Mutating a minibinder against a GTA-gp10 family protein

The target is a GTA-gp10 family protein from Bacillaceae.

Target sequence: MAKTANKERGESKLVLGEKEYTLRYDLNALVELEEKLGVPLSEMGKIQITIKNVRSMLWAGVIHQEPEITEREIGSYVDMENMEEVQTAITGAFSKVSTKN

Starting binder sequence: SNALDDLYFFLILNNLLYLLKALKVPPVEEIGEKLFEYGKKNPDAFYKDFDEYLEKYEKIKEESKGESKKERKEKLKKARNEFIKKVIKKAQQ

Folding the sequences together gives this model.
Amino acid sequence: MAKTANKERGESKLVLGEKEYTLRYDLNALVELEEKLGVPLSEMGKIQITIKNVRSMLWAGVIHQEPEITEREIGSYVDMENMEEVQTAITGAFSKVSTKN
Amino acid sequence: SNALDDLYFFLILNNLLYLLKALKVPPVEEIGEKLFEYGKKNPDAFYKDFDEYLEKYEKIKEESKGESKKERKEKLKKARNEFIKKVIKKAQQ
């Protein structure tokens, strides 16, 4: 993953419960994500993103900030009221404005 | 393309599909196929449109901190609806 020195650098902010999380998908997060989704990142286009996979993606994005948080714990803050915001935040953490020409 | 670009592409697509279901815009599967083909054929435009939406989304969140939660949600819904209408129109051309 290329470093993006002067913009969001693939980060997204999300308030869950009473805490603000910064979603960041560093190498460790990407490794965890591959393991949870069961496919290499190069084949992610062939997966269907489910509610279970959204939880896994959210979890992987927060472990840099909360290393001991579980999927169950972070998932308990997601409901139908904020699901759209959660998915938007996850997607936004992969913004490529500065990592691709 | 690299794996992160591919992941971003499909995250955008799945975000759009979720929104189509939530807005009850039938037929979701047919529109989803057109969105996929549009994005595959026009990846930079696909990314740019979502990046522009994301920028607007974040700006609304920042500027609406002094507003009620309900007012902020309505502004975000309007921006989201404008975005999805724009992309659907492009995908059907």

Every structure here, and every gain, loss or tie in binding, is a computational estimate rather than a measurement.

1. Binder Phe50, in helix 3, rests against target Thr91, while binder Tyr53 only grazes target Thr88. Is F50S+Y53L tolerated without loss of affinity? Prediction: No, affinity falls far below that of the starting design, which remains the reference. The variant has no reliable bound pose. Losing two aromatic rings may undermine helix 3's packing, though their effects can't be separated.

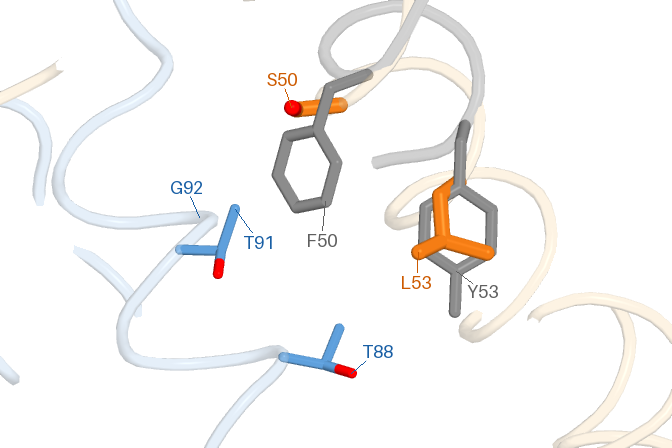
F50S+Y53L beside target Thr88, Thr91 and Gly92, with old side chains gray, new ones orange and target residues blue. Each close-up shows one of several predicted models, with close polar atoms joined by dashes; only those that persist from model to model count as bonds in the text.

2. Binder Ile12, in helix 1, just reaches target Thr91. Would I12L disrupt binding? Prediction: Yes, binding weakens. Leucine sits more closely against Thr91, but binder Leu11 loses that contact and binder Asp51 lets go of target Ser95 and Val97. The different branching may displace its neighbours.

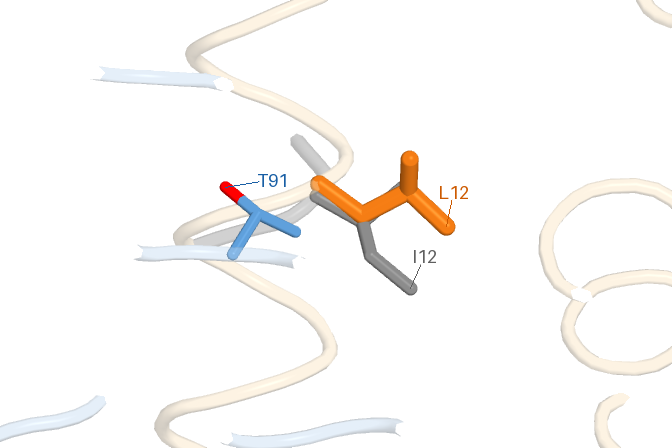
I12L beside target Thr91.

3. Binder Tyr53 has only its glancing contact with target Thr88. Is Y53E worth pursuing? Prediction: No, it binds far worse. No dependable pose emerges. So small a contact hardly explains this; the ring may instead support the binder's own fold.

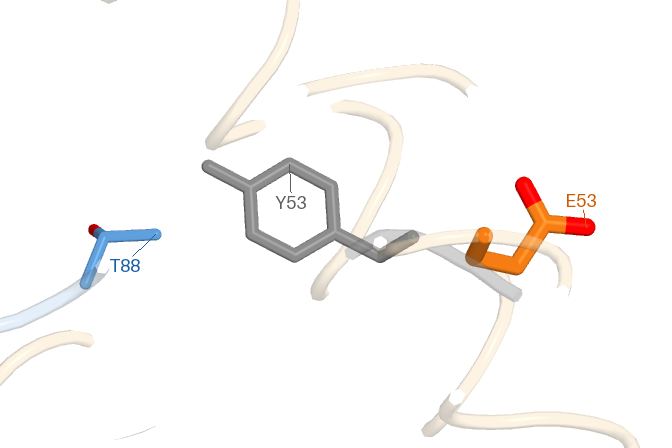
Y53E beside target Thr88.

4. Binder Asp5, in helix 1, brushes target Lys96, and binder Asp51, in helix 3, hydrogen-bonds to target Ser95 and touches Val97. Does D5A+D51E leave binding unchanged? Prediction: No, binding goes down. Ala5 skims target Ser98, and Glu51 only skims Ser95 and Thr99. Losing a charge near Lys96 or lengthening residue 51 could be responsible.

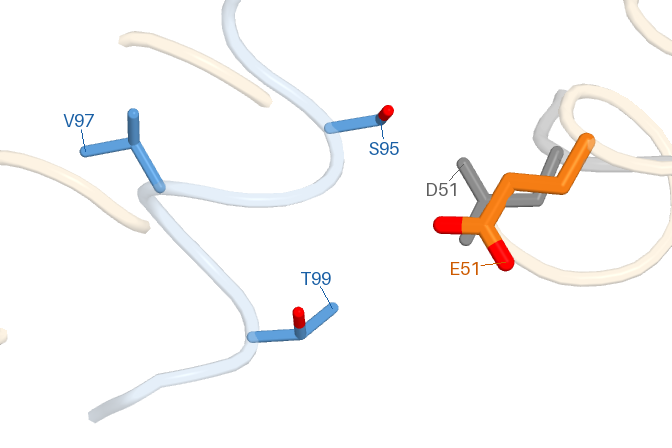
D51E with target Ser95, Val97 and Thr99.

5. Binder Ala22, in helix 1, has no lasting contact with the target. Is A22K tolerated without loss of affinity? Prediction: Yes, and affinity even improves. Lys22 forms a salt bridge with target Glu84, so a long, positive side chain probably helps by reaching an acid that alanine cannot. A22K joins the reference.

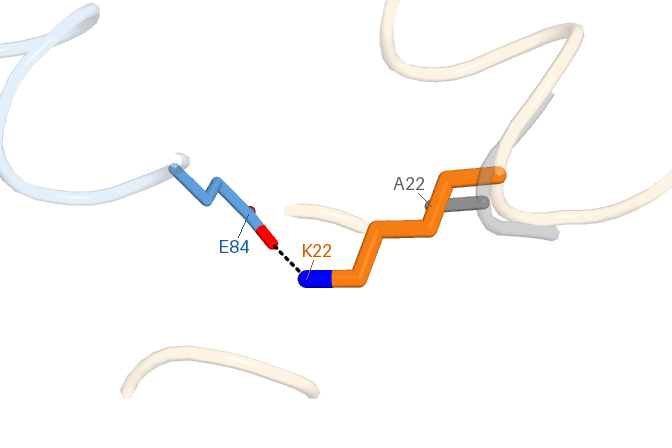
A22K beside target Glu84.

6. Binder Leu4, early in helix 1, leans on target Leu41 and makes a backbone hydrogen bond to target Arg9. Would L4I disrupt binding? Prediction: No, binding looks undisturbed. Ile4 keeps the Leu41 contact without the hydrogen bond, suggesting that either hydrophobic shape serves. The reference keeps leucine.

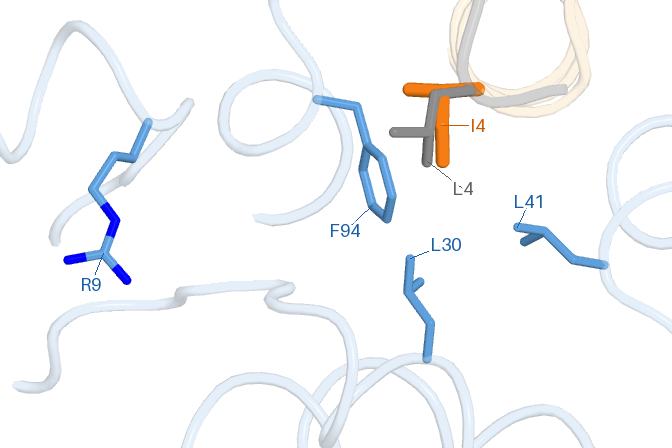
L4I with target Arg9, Leu30, Leu41 and Phe94.

7. Binder Ile12 grazes target Thr91, and binder Leu54, in helix 3, lies against target Gly92 and Thr99. Is I12S+L54I worth pursuing? Prediction: No, it binds much worse. Ser12 still grazes Thr91, and Ile54 meets target Thr88 and Gly92. These contacts don't explain the drop, though serine might weaken packing within the binder.

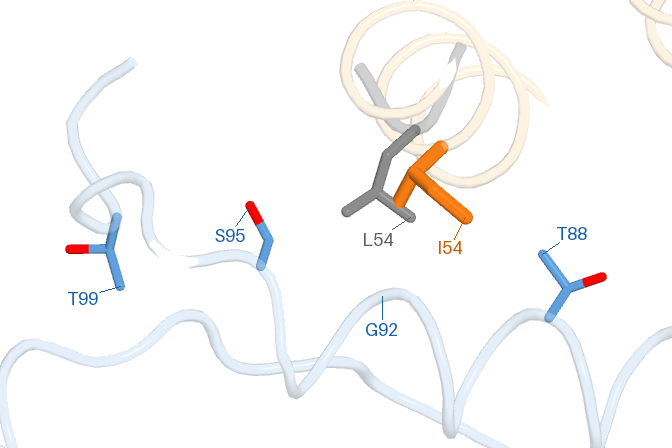
L54I with target Thr88, Gly92, Ser95 and Thr99.

8. Binder Leu54 covers target Gly92 and Thr99 in the reference. Does L54D leave binding unchanged? Prediction: No, binding drops sharply. Asp54 makes only faint contact with target Arg9, Thr88 and Gly92, and binder Asp5 and Asp51 lose their polar links. Glycine leaves a flat patch on the target helix, which probably suits a hydrophobic cover better than a charge.

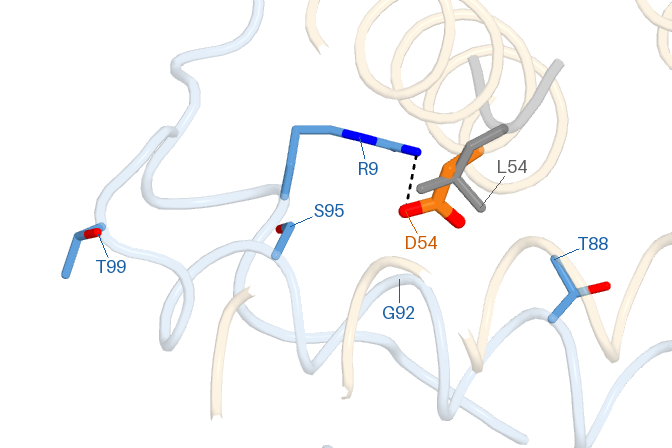
L54D with target Arg9, Thr88, Gly92, Ser95 and Thr99.

9. Binder Phe10, in helix 1, sits on target Gly45. Is F10V tolerated without loss of affinity? Prediction: Yes, and affinity rises. Val10 keeps Gly45 and adds target Ile49, while binder Asn14 and Asn15 gain hydrogen bonds to target Gln87 and Thr88, respectively. The smaller side chain may let the helix settle closer. The reference now carries A22K+F10V.

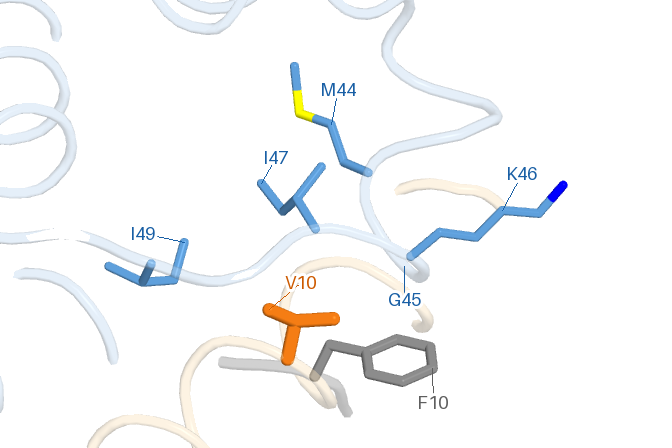
F10V with target Met44, Gly45, Lys46, Ile47 and Ile49.

10. Binder Leu11, in helix 1, nestles among target Ile49, Met57, Thr91 and Phe94, while binder Lys22 pairs with target Glu84. Would L11I+K22E disrupt binding? Prediction: Yes, severely. Ile11 loses Ile49, and Glu22 finds no steady partner. Repulsion from Glu84 and a poorer hydrophobic fit may both contribute.

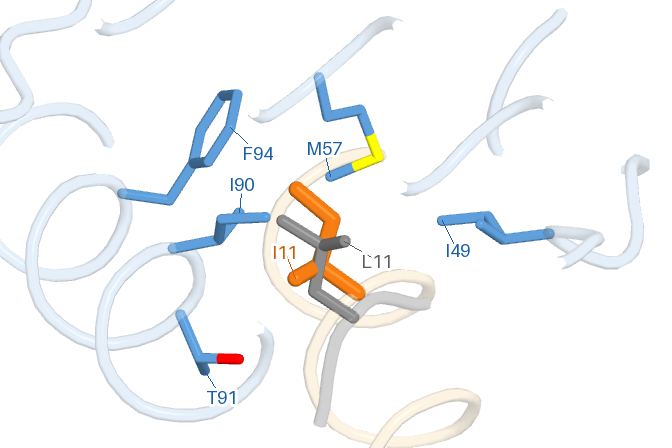
L11I with target Ile49, Met57, Ile90, Thr91 and Phe94.

11. Binder Asp51 hydrogen-bonds to target Ser95. Is D51K worth pursuing? Prediction: Not for binding, which stays about the same. Lys51 bonds to the backbone of target Asn101, and binder Asp5 gains hydrogen bonds while binder Asn15 loses some. These exchanges may cancel out, and the reference keeps Asp51.

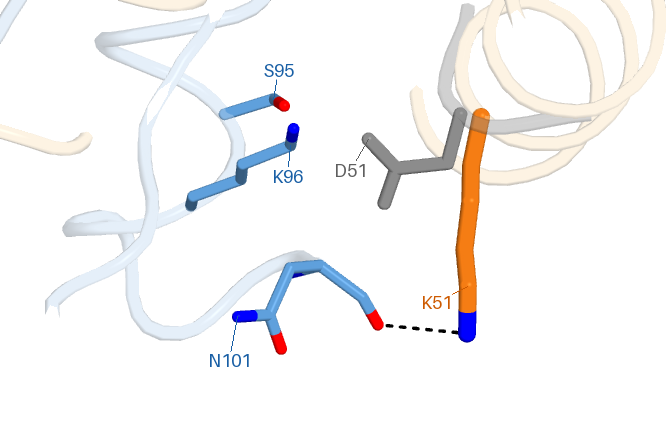
D51K with target Ser95, Lys96 and Asn101.

12. On helix 1, binder Tyr8 lies across target Thr91, Phe94 and Ser95, and binder Tyr18 across target Met83, Glu84 and Gln87. Does Y8D+Y18L leave binding unchanged? Prediction: No, binding falls steeply. The variant cannot be placed reliably on the target. Removing both rings probably strips away too much packing surface, but neither mutation is isolated.

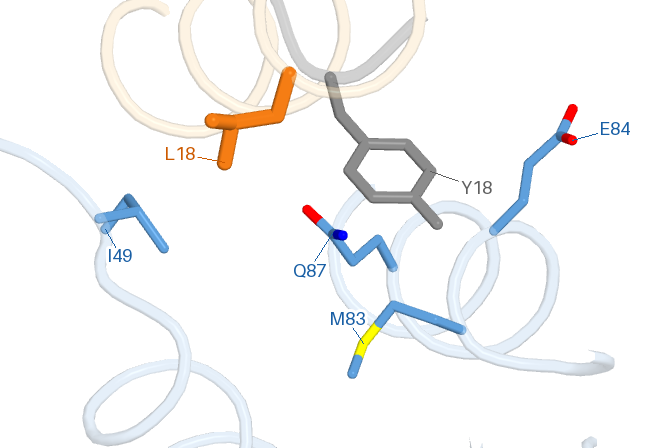
Y18L, overlaid on the reference's pose, with target Ile49, Met83, Glu84 and Gln87.

13. Binder Glu55, in helix 3, has no consistent target partner. Is E55K tolerated without loss of affinity? Prediction: Yes, with affinity essentially unchanged. Lys55 touches target Val97, a loop contact that may be too peripheral to matter. It is not carried forward.

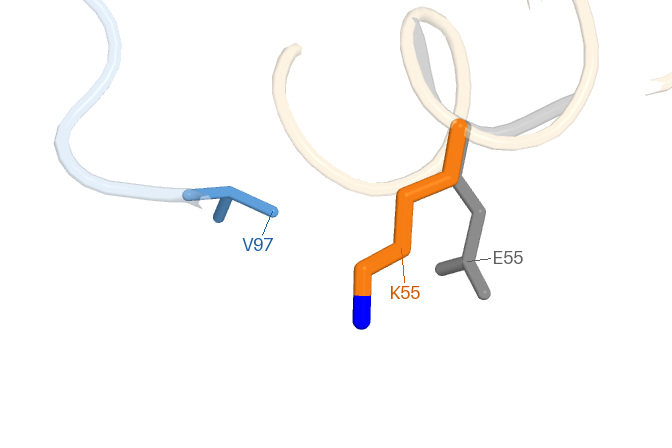
E55K beside target Val97.

14. Binder Tyr8 spans target Thr91, Phe94 and Ser95. Would Y8T disrupt binding? Prediction: Yes, binding is greatly weakened. Thr8 hydrogen-bonds to the Phe94 backbone and touches target Ser95 and Ser98, but leaves Thr91, and binder Asn15 loses bonds to target Gln87 and Thr91. A new hydrogen bond apparently cannot replace the ring's broad surface.

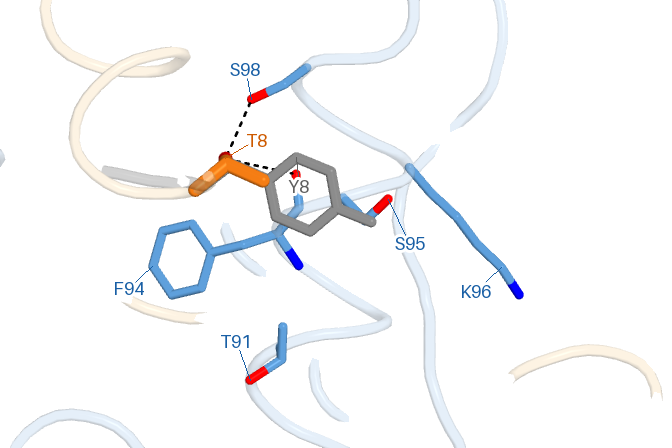
Y8T with target Thr91, Phe94, Ser95, Lys96 and Ser98.

15. Binder Tyr8 covers that same patch, while binder Arg80, in helix 4, forms a salt bridge with target Glu84. Is Y8K+R80N worth pursuing? Prediction: No, it binds far worse. Lys8 holds only target Ser95, and Asn80 offers Glu84 a hydrogen bond in place of the bridge. This fits a need for the ring at position 8, though the lost charge may matter too.

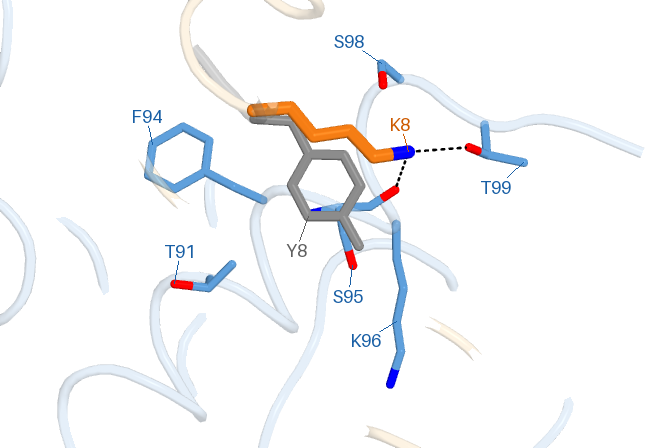
Y8K with target Thr91, Phe94, Ser95, Lys96, Ser98 and Thr99.

16. Binder Asn15, in helix 1, hydrogen-bonds to target Thr88, Thr91 and the Gln87 backbone, and binder Leu54 rests on target Gly92. Does N15L+L54I leave binding unchanged? Prediction: No, binding goes up. Leu15 presses against Gln87 and Thr88, and Ile54 keeps Gly92. Leucine may fill the space without the cost of burying a polar amide, though neither mutation is tested alone. Isoleucine's presence here also hints that I12S was the trouble in trial 7. N15L+L54I joins the reference.

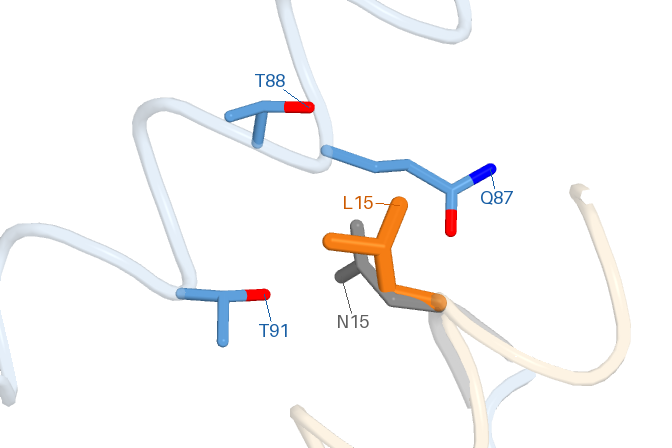
N15L with target Gln87, Thr88 and Thr91.

17. Binder Asp5 now forms a salt bridge with target Arg9, and binder Leu7, also in helix 1, tucks against target Met44, Met57 and Phe94. Is D5L+L7K tolerated without loss of affinity? Prediction: No, much affinity is lost. No trustworthy pose is found. Plausible causes are the broken bridge and a charge forced into a hydrophobic patch.

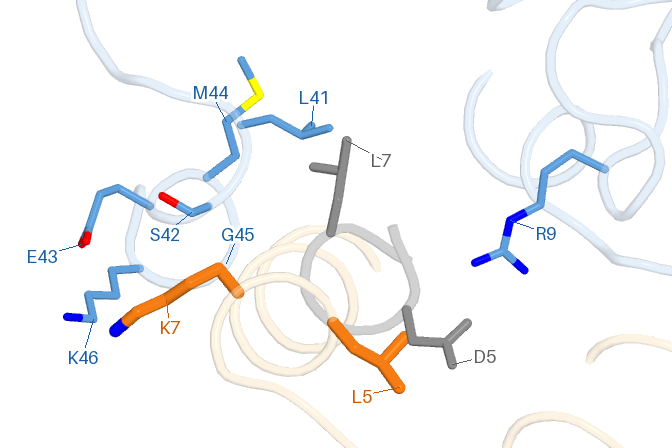
D5L+L7K, overlaid on the reference's pose, with target Arg9 and Leu41 through Lys46.

The best design carries F10V+N15L+A22K+L54I. It is predicted to bind far better than the start, with a confidently modelled interface.

Final binder sequence: SNALDDLYFVLILNLLLYLLKKLKVPPVEEIGEKLFEYGKKNPDAFYKDFDEYIEKYEKIKEESKGESKKERKEKLKKARNEFIKKVIKKAQQ

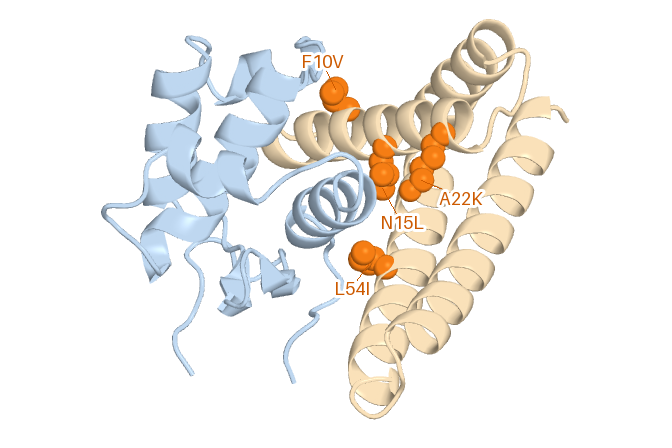
The final complex, with the target pale blue, the binder pale orange and the mutated side chains as orange spheres.

For this target, the predictions favor a largely hydrophobic face on binder helix 1. Binder Leu7 and Leu11 cover the patch around target Met57 and Phe94, with the ring of binder Tyr8 alongside and Tyr18 farther along by target Met83. On the binder, position 4 accepts leucine or isoleucine, position 10 prefers valine to phenylalanine, and position 12 does best with isoleucine. Leucine at 15 and isoleucine at 54 are favored as a pair against the target helix running from Gln87 to Gly92.

Around that core, the predictions favor positive charge near target Glu84, supplied by binder Lys22 and Arg80, while lysine at binder position 51 or 55 brings no expected gain. They argue against removing the binder's Tyr8 ring or placing acids at positions 53 and 54. An acid at 22 and a charge at 7 also look worth avoiding, although that evidence comes only from paired mutations.